The target is beta-galactosidase from rosids, possibly a single domain of it.

Target sequence: MSQSPEVRLSCEHGWHIAAINFASFGTPEGKCGTFTPGNCHADMLTIVKKACIGQDGCSIPISAAKLGDPCPGVVKRFVVEALCSE

Starting nanobody, numbered sequentially along its chain: QVQLVETGGGLVQTGGSLRLSCKASGRTFSIFEMGWFRQAPGKERDFVAKINWRDGSTTYADSVKGRFTISRDNASNMVYLLMNNLKPEDTAVYYCAAASAVIVDAPLSEDYNYWGQGTQVTVSS

Predicted starting complex, target first:
Amino acid sequence: MSQSPEVRLSCEHGWHIAAINFASFGTPEGKCGTFTPGNCHADMLTIVKKACIGQDGCSIPISAAKLGDPCPGVVKRFVVEALCSE
Amino acid sequence: QVQLVETGGGLVQTGGSLRLSCKASGRTFSIFEMGWFRQAPGKERDFVAKINWRDGSTTYADSVKGRFTISRDNASNMVYLLMNNLKPEDTAVYYCAAASAVIVDAPLSEDYNYWGQGTQVTVSS
């Protein structure tokens, strides 16, 4: 079984992850800043927030997202949008 | 906001090399990924290469693997694209892009929220 890499977030030194604005494994639509879930959406928001909020960096293994595959046979991507703050 | 400025485009012969540079300025603390896209006349804007801002991992379009190298210098907020063995098919406007998101697999231009003005690369036969 092939393992995908991690989603890795990091802020500049002296900054931390203050918010996760979007987190999805599937076929998200729209643009950065206005992402919406598509017809294929594994909601990753809670997992990513738990790992990342308050940290200067974090990693989420993509294998965790693949266990909850919402649409087998569809090409999927993992997108996480975040905000760093001082 | 983030401002991105590309330099280094120009005219080069087939088989030649160019290095593009992109300087990021402004609120760069929000950047998680940077990359390069290109748009040939009459075509869609196509992915070329991207780099994770923190860990330096890179992804390339199949059409440029082995010929192009993306790199970064976080201290100067610079991203580079070294283009070797250039072909007429590489002729395009090259755009630097940055995202407040991390994308694994299949990056799309819509995933990037900051864009430079573009720099022309022309490869003559």

Nothing here is measured: all structures and effects on binding are predictions.

## Design 1: F32W

The substitution F32W, in the binder's CDR1, ranks far lower than the starting nanobody, which serves as the first reference. F32 rests against target L9, S10, A82 and C84, a largely nonpolar patch spanning two strands. The tryptophan variant cannot be placed reliably on the target, so its contacts are unknown. A reasonable inference is that the patch suits a phenyl ring and accommodates the larger indole poorly.

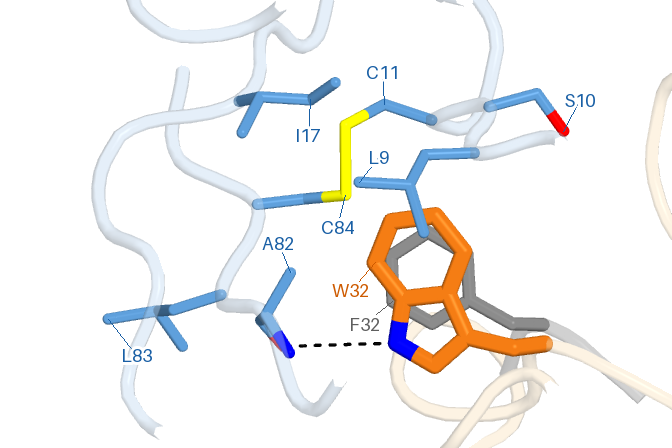
F32W beside target L9, S10, A82 and C84, with the old side chain in gray, the new one in orange and target residues in blue. Throughout, dashed lines are the polar contacts of just the one model drawn; the description keeps to bonds found in a majority of the models.

## Design 2: S100A + A106V

Predicted binding is reduced by S100A + A106V, both in CDR3. In the reference, S100 hydrogen-bonds to target E81 and pairs its backbone with that of target A82, whereas A106 has no steady partner. No dependable pose emerges for the variant. Loss of the serine hydroxyl is the more evident explanation, although the substitutions are not tested separately.

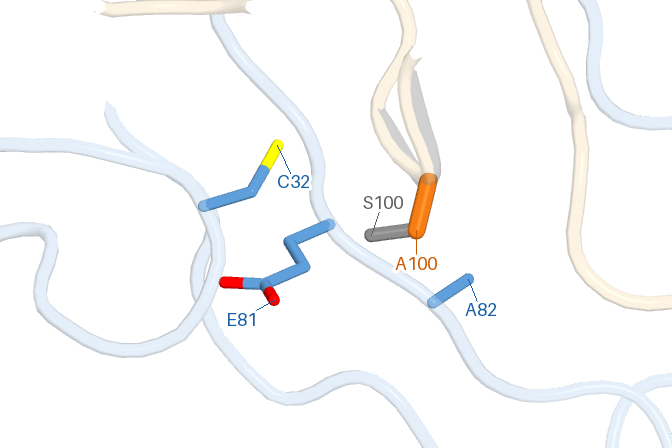
S100A with target C32, E81 and A82.

## Design 3: S100N + A101G + V102I

The CDR3 combination S100N + A101G + V102I ranks lower. The original segment runs along a target strand: S100 and A101 meet target E81, while V102 bonds to the backbone of target V80 and contacts target V7 and L9. The variant's placement is uncertain. A longer polar group, a more flexible backbone or an extra carbon could each disturb this close pairing.

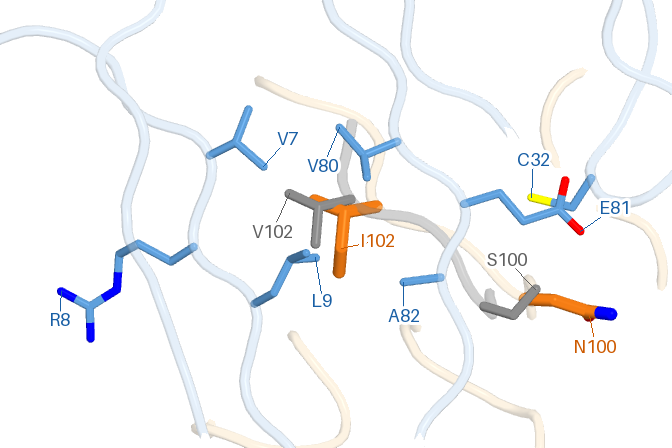
V102I and S100N with target V7, L9, V80, E81 and A82.

## Design 4: V104I + D111Q

With V104I + D111Q in CDR3, predicted affinity decreases sharply. V104 lies among the hydrophobic target residues V7, I62 and F78, and D111 forms a salt bridge with target R77. The variant yields no trustworthy contacts. Neutral glutamine cannot preserve the ion pair, which may explain the loss, but a contribution from isoleucine cannot be excluded.

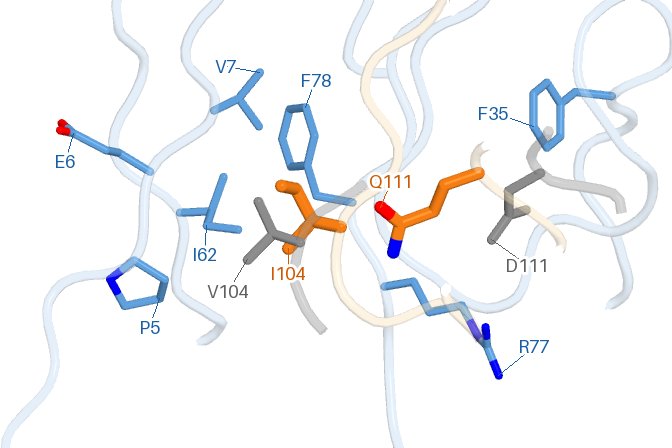
V104I and D111Q with target V7, F35, I62, R77 and F78.

## Design 5: V102L

On its own, V102L is predicted to be strongly deleterious. Valine fits against target V7 and L9 while its backbone pairs with target V80; with leucine, the complex is poorly defined. Both side chains are hydrophobic, so shape probably matters here. Valine is compact and branches at the beta carbon, favoring an extended backbone, whereas leucine carries its bulk farther out.

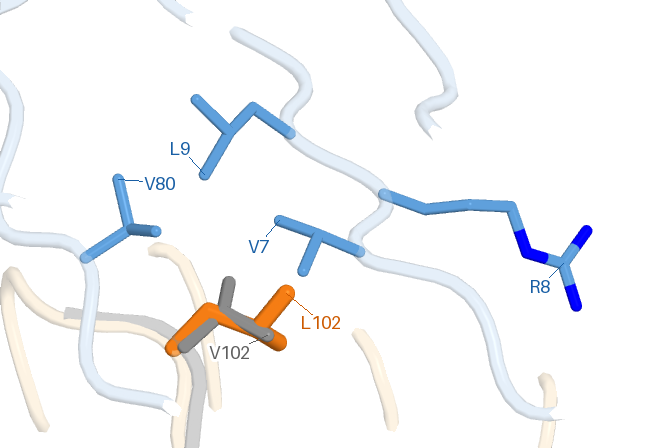
V102L with target V7, R8, L9 and V80.

## Design 6: D55N + I103L + D105F

The design carrying D55N + I103L + D105F ranks far lower. In the reference, D55 of CDR2 contacts target R8, I103 of CDR3 lies on target V79, and D105 only grazes target K76. The variant has no reliable binding geometry. It loses two negative charges and a beta-branched side chain while gaining an aromatic ring, and these effects cannot be separated.

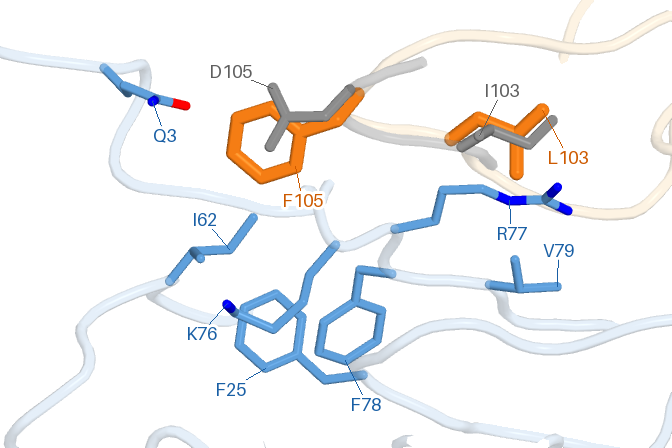
D105F and I103L with target K76, R77, F78 and V79.

## Design 7: F32Y + V102Y

Together, F32Y + V102Y are expected to reduce affinity greatly. Both original residues touch target L9, with F32 also covering target A82 and C84, and V102 reaching target V7. The model does not settle where the tyrosines sit. Each brings a hydroxyl to a mostly nonpolar surface, and the added volume at binder position 102 may also crowd the paired strands.

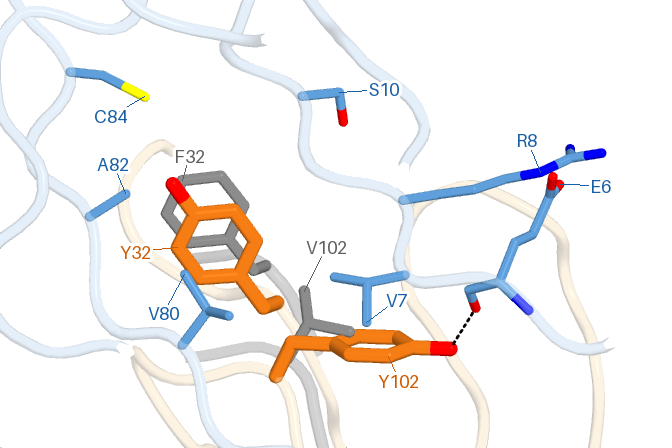
V102Y and F32Y with target V7, S10, V80, A82 and C84.

## Design 8: A99S

Predicted binding is improved by A99S in CDR3, and this design becomes the reference. A99 has no steady contact with the target, and serine only brushes target C32. So light a contact does not explain the gain. The hydroxyl might help organize the start of CDR3, just before the segment that pairs with the target, but this is conjecture.

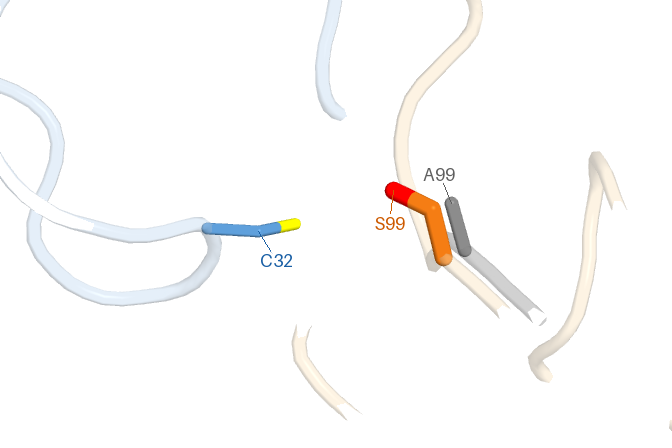
A99S beside target C32.

## Design 9: S99A + S100T + A106G

The set S99A + S100T + A106G is predicted to be neutral and is not carried forward. T100 keeps serine's hydrogen bonds to target E81 and the A82 backbone, consistent with a need for a small hydroxyl-bearing residue. A99 gives up the faint contact with target C32. G106 gains a backbone hydrogen bond to target R77, and binder R54 now touches target C11. These gains may offset the loss of S99.

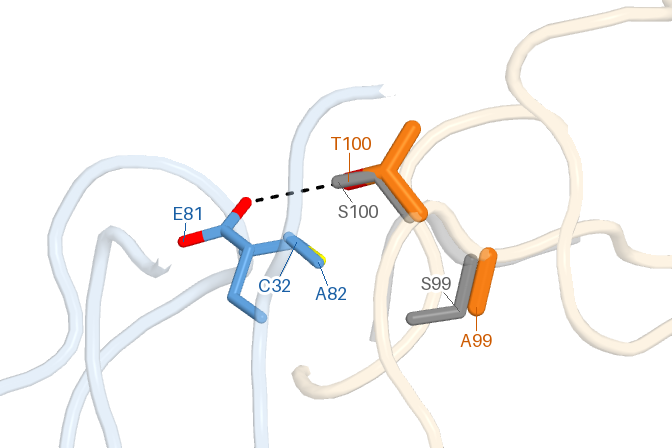
S100T and S99A with target C32, E81 and A82.

## Design 10: V104T + A106E

Predicted affinity increases with V104T + A106E, and both join S99 in the reference. Threonine resembles valine in shape but replaces a methyl with a hydroxyl. It gives up contacts with target V7 and I62, retains backbone pairing with target F78, and adds packing and another hydrogen bond there. E106 only skims target R77, although their opposite charges may attract. Either substitution could supply the benefit.

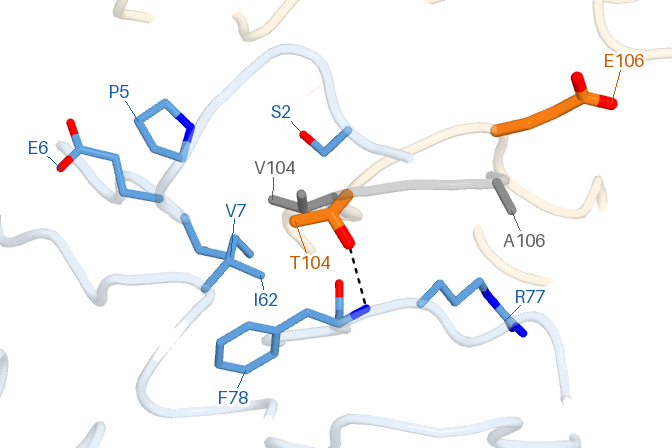
V104T and A106E with target V7, I62, R77 and F78.

## Design 11: V102Y + E110K

The pair V102Y + E110K ranks far lower. Y102 keeps valine's contacts and adds target R8, while K110, like glutamate, touches target K31 and bonds to the backbone of target C32. The losses lie elsewhere: binder D55 loses a salt bridge to target R8, and binder I103 and D111 lose packing with target R77 and F35, respectively. The bulky ring may shift the interface, and lysine beside target K31 may add repulsion.

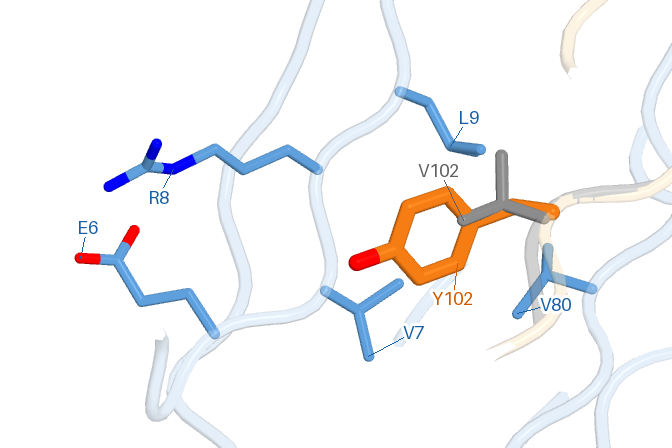
V102Y with target V7, R8, L9 and V80.

## Design 12: S99T + D111N + Y112R

Predicted binding is greatly reduced by S99T + D111N + Y112R in CDR3. S99 and Y112 make only marginal contact with target C32, but D111 lies against target F35 and forms the salt bridge to target R77. The new contacts cannot be assigned. As in design 4, neutralizing D111 is a plausible cause, here possibly compounded by a neighboring positive charge.

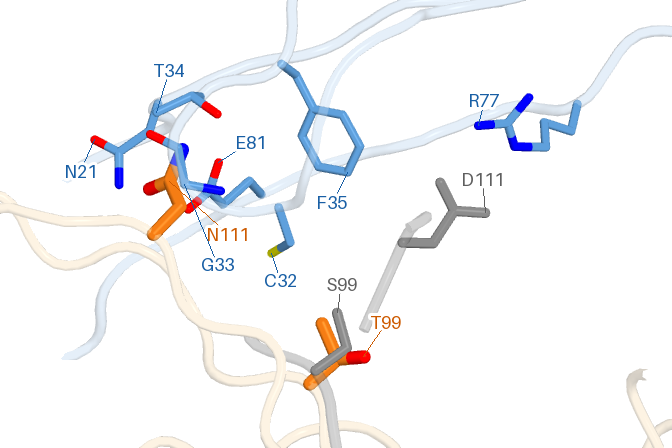
D111N and S99T, laid onto the reference pose, with target C32, F35 and R77.

## Design 13: A101G + V102P

The substitutions A101G + V102P are predicted to be strongly deleterious. A101 normally rests on target E81, and V102 pairs with the backbone of target V80. Although the variant has no credible pose, the chemistry suggests a reason. Proline lacks the amide hydrogen used in strand pairing, and glycine removes a contacting methyl while making the loop more costly to order.

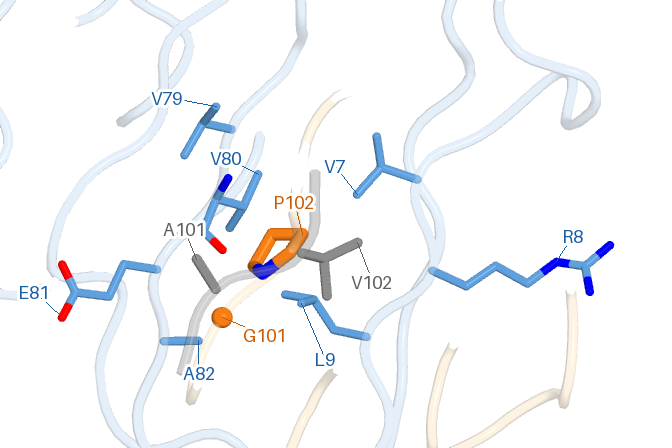
V102P and A101G, laid onto the reference pose, with target V7, L9, V80 and E81.

## Design 14: T104Y + S109P

With T104Y + S109P, the design ranks higher and becomes the reference. Tyrosine loses threonine's extra hydrogen bond to target F78 but preserves the backbone pairing and reaches target P5 and I62, nonpolar partners suited to its ring. Binder position 109 has no steady target contact before or after. Any contribution from proline is presumably indirect, perhaps through stiffening CDR3.

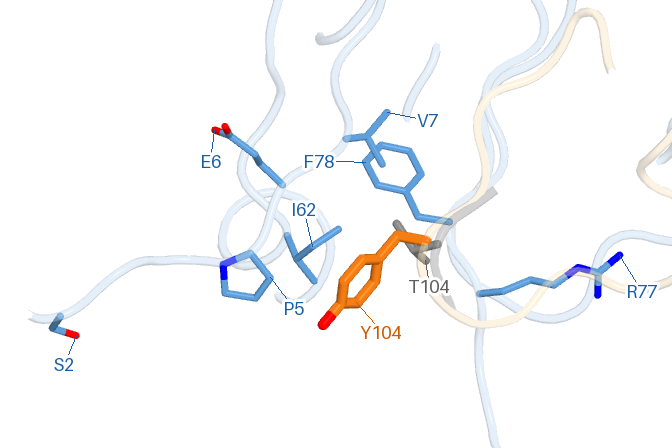
T104Y with target P5, V7, I62 and F78.

## Design 15: F29V + D105E

Predicted binding is essentially unchanged by F29V + D105E, so the reference stands. In CDR1, F29 contacts target E12 and W15, and the smaller valine retains only W15. In CDR3, glutamate loses the glancing contact that D105 makes with target R77. Unless opposing effects cancel, neither lost contact appears to contribute much.

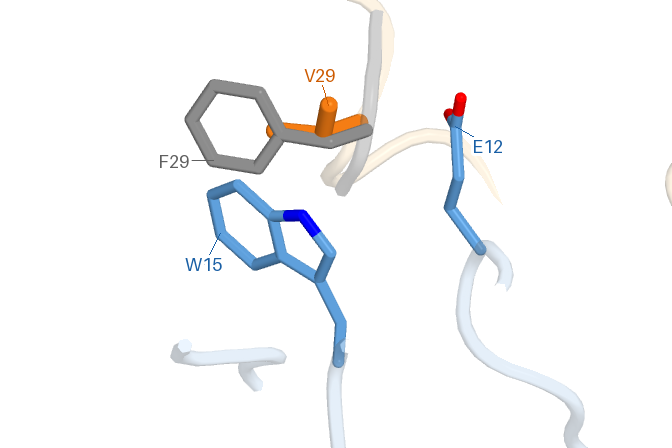
F29V with target E12 and W15.

## Design 16: F32T

The single substitution F32T is expected to reduce affinity severely. The phenyl ring covers target L9, A82 and C84 in the reference, and without it the binder finds no well-defined placement. Threonine is probably too small and polar to cover this patch. Together with F32W, the result suggests a narrow preference for the size and shape of phenylalanine.

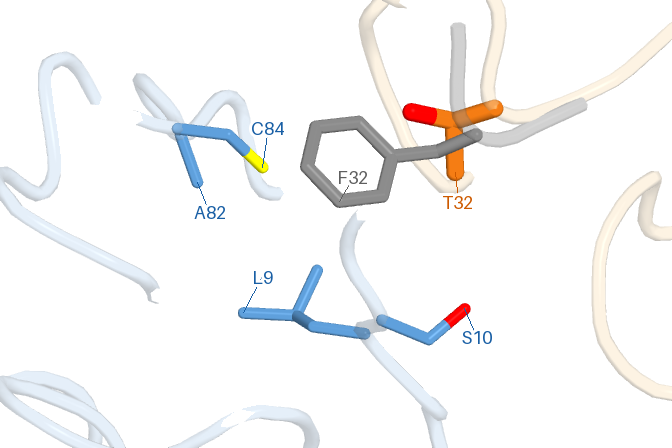
F32T with target L9, S10, A82 and C84.

## Design 17: N52D + S99F + V102Y

Predicted affinity decreases steeply with N52D + S99F + V102Y. In the reference, N52 of CDR2 hydrogen-bonds to the backbone of target R8, S99 sits near target C32, and V102 meets target V7 and L9. The variant's arrangement is unresolved. V102Y recurs from two other low-ranking designs, but the loss of asparagine's hydrogen-bond donor or the bulk of F99 could also matter.

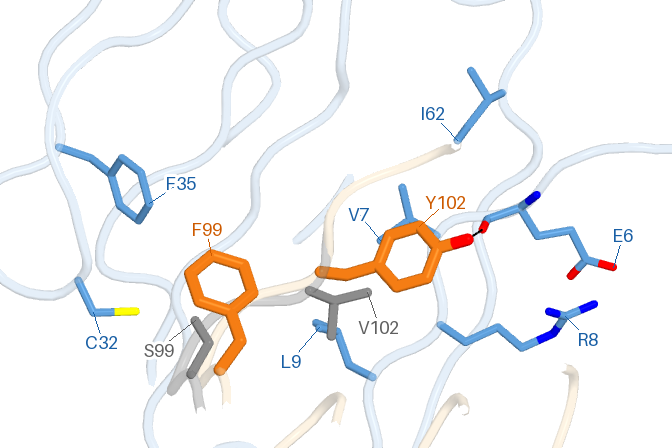
V102Y and S99F with target V7, R8, L9, C32 and F35.

## Design 18: S99A + Y104V

Restoring two starting residues through S99A + Y104V ranks far lower. Valine maintains backbone pairing with target F78, but its side chain contacts target V7 and F78 in place of P5 and I62. A99 loses the slight contact with target C32, and binder I103 no longer touches target R77. The result agrees with the earlier gains, although these modest contact changes do not readily explain its size.

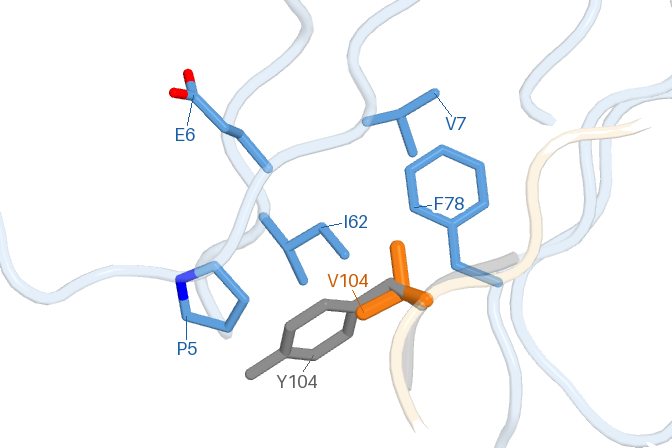
Y104V with target P5, V7, I62 and F78.

## Design 19: D55G + Y104T + D105A

The combination D55G + Y104T + D105A is expected to enhance affinity and becomes the reference. T104 leaves target P5 and I62, recovers its extra hydrogen bond to the target F78 backbone, and bonds to target Q3 and S4. A105 lightly touches target M1, S2, Q3 and R77, suggesting that smaller side chains let the target's N-terminus approach.

G55 gives up the salt bridge with target R8, and binder I103 and L108 lose contact with target R77. Meanwhile, binder S30 gains contacts with target L83 and C84, and binder R54 with target C11. No single substitution can be credited for so broad a rearrangement.

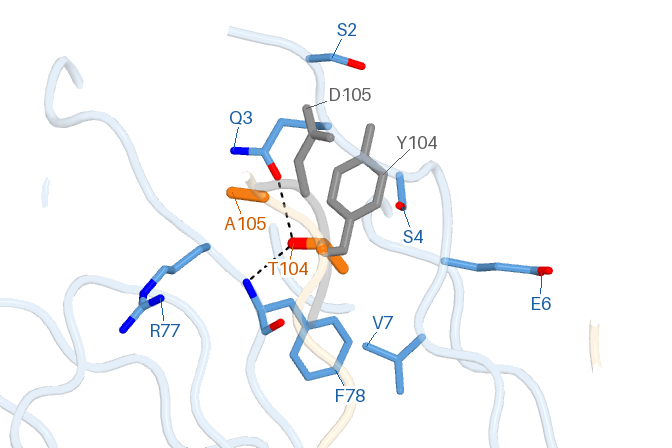
Y104T and D105A with target S2, Q3, S4, R77 and F78.

## What the predictions favor

Design 19 is the best overall and ranks far higher than the starting nanobody. It carries D55G + A99S + V104T + D105A + A106E + S109P.

Final sequence: QVQLVETGGGLVQTGGSLRLSCKASGRTFSIFEMGWFRQAPGKERDFVAKINWRGGSTTYADSVKGRFTISRDNASNMVYLLMNNLKPEDTAVYYCAASSAVITAEPLPEDYNYWGQGTQVTVSS

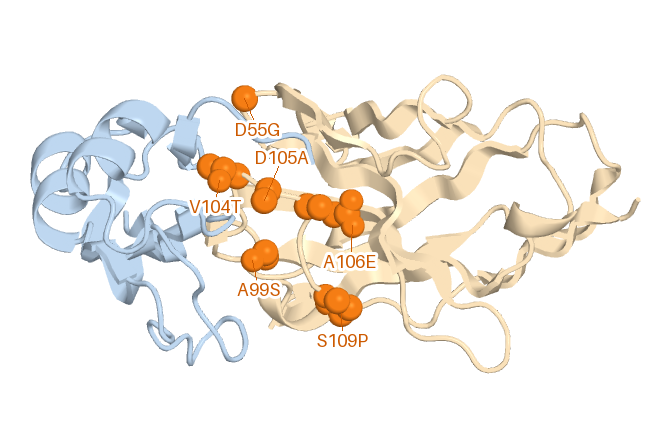
The final complex, with the target in pale blue, the binder in pale orange and side chains that differ from the start as orange spheres.

The predictions favor a CDR3 that pairs with a target strand, with binder positions 100, 102 and 104 bonding to the backbones of target A82, V80 and F78. Position 100 appears to suit serine or threonine, which can hydrogen-bond to target E81. Position 102 favors compact valine against target V7 and L9. Position 104 is more adaptable: tyrosine reaches nonpolar surface, while threonine adds hydrogen bonds and, in the final design, engages the target's N-terminus.

Around this segment, the favored binder keeps F32 on the patch formed by target L9, A82 and C84, and a negative charge at position 111 opposite target R77. Serine at binder position 99 is the only substitution predicted to be beneficial in isolation. Binder positions 29, 55, 105 and 106 tolerate change in at least some combinations.

The clearest changes to avoid in the binder are tryptophan or threonine at position 32 and leucine at 102, each strongly deleterious to predicted binding on its own. Evidence from combined substitutions also argues against tyrosine or proline at 102, glycine at 101, removal of the hydroxyl at 100 and neutralization of D111.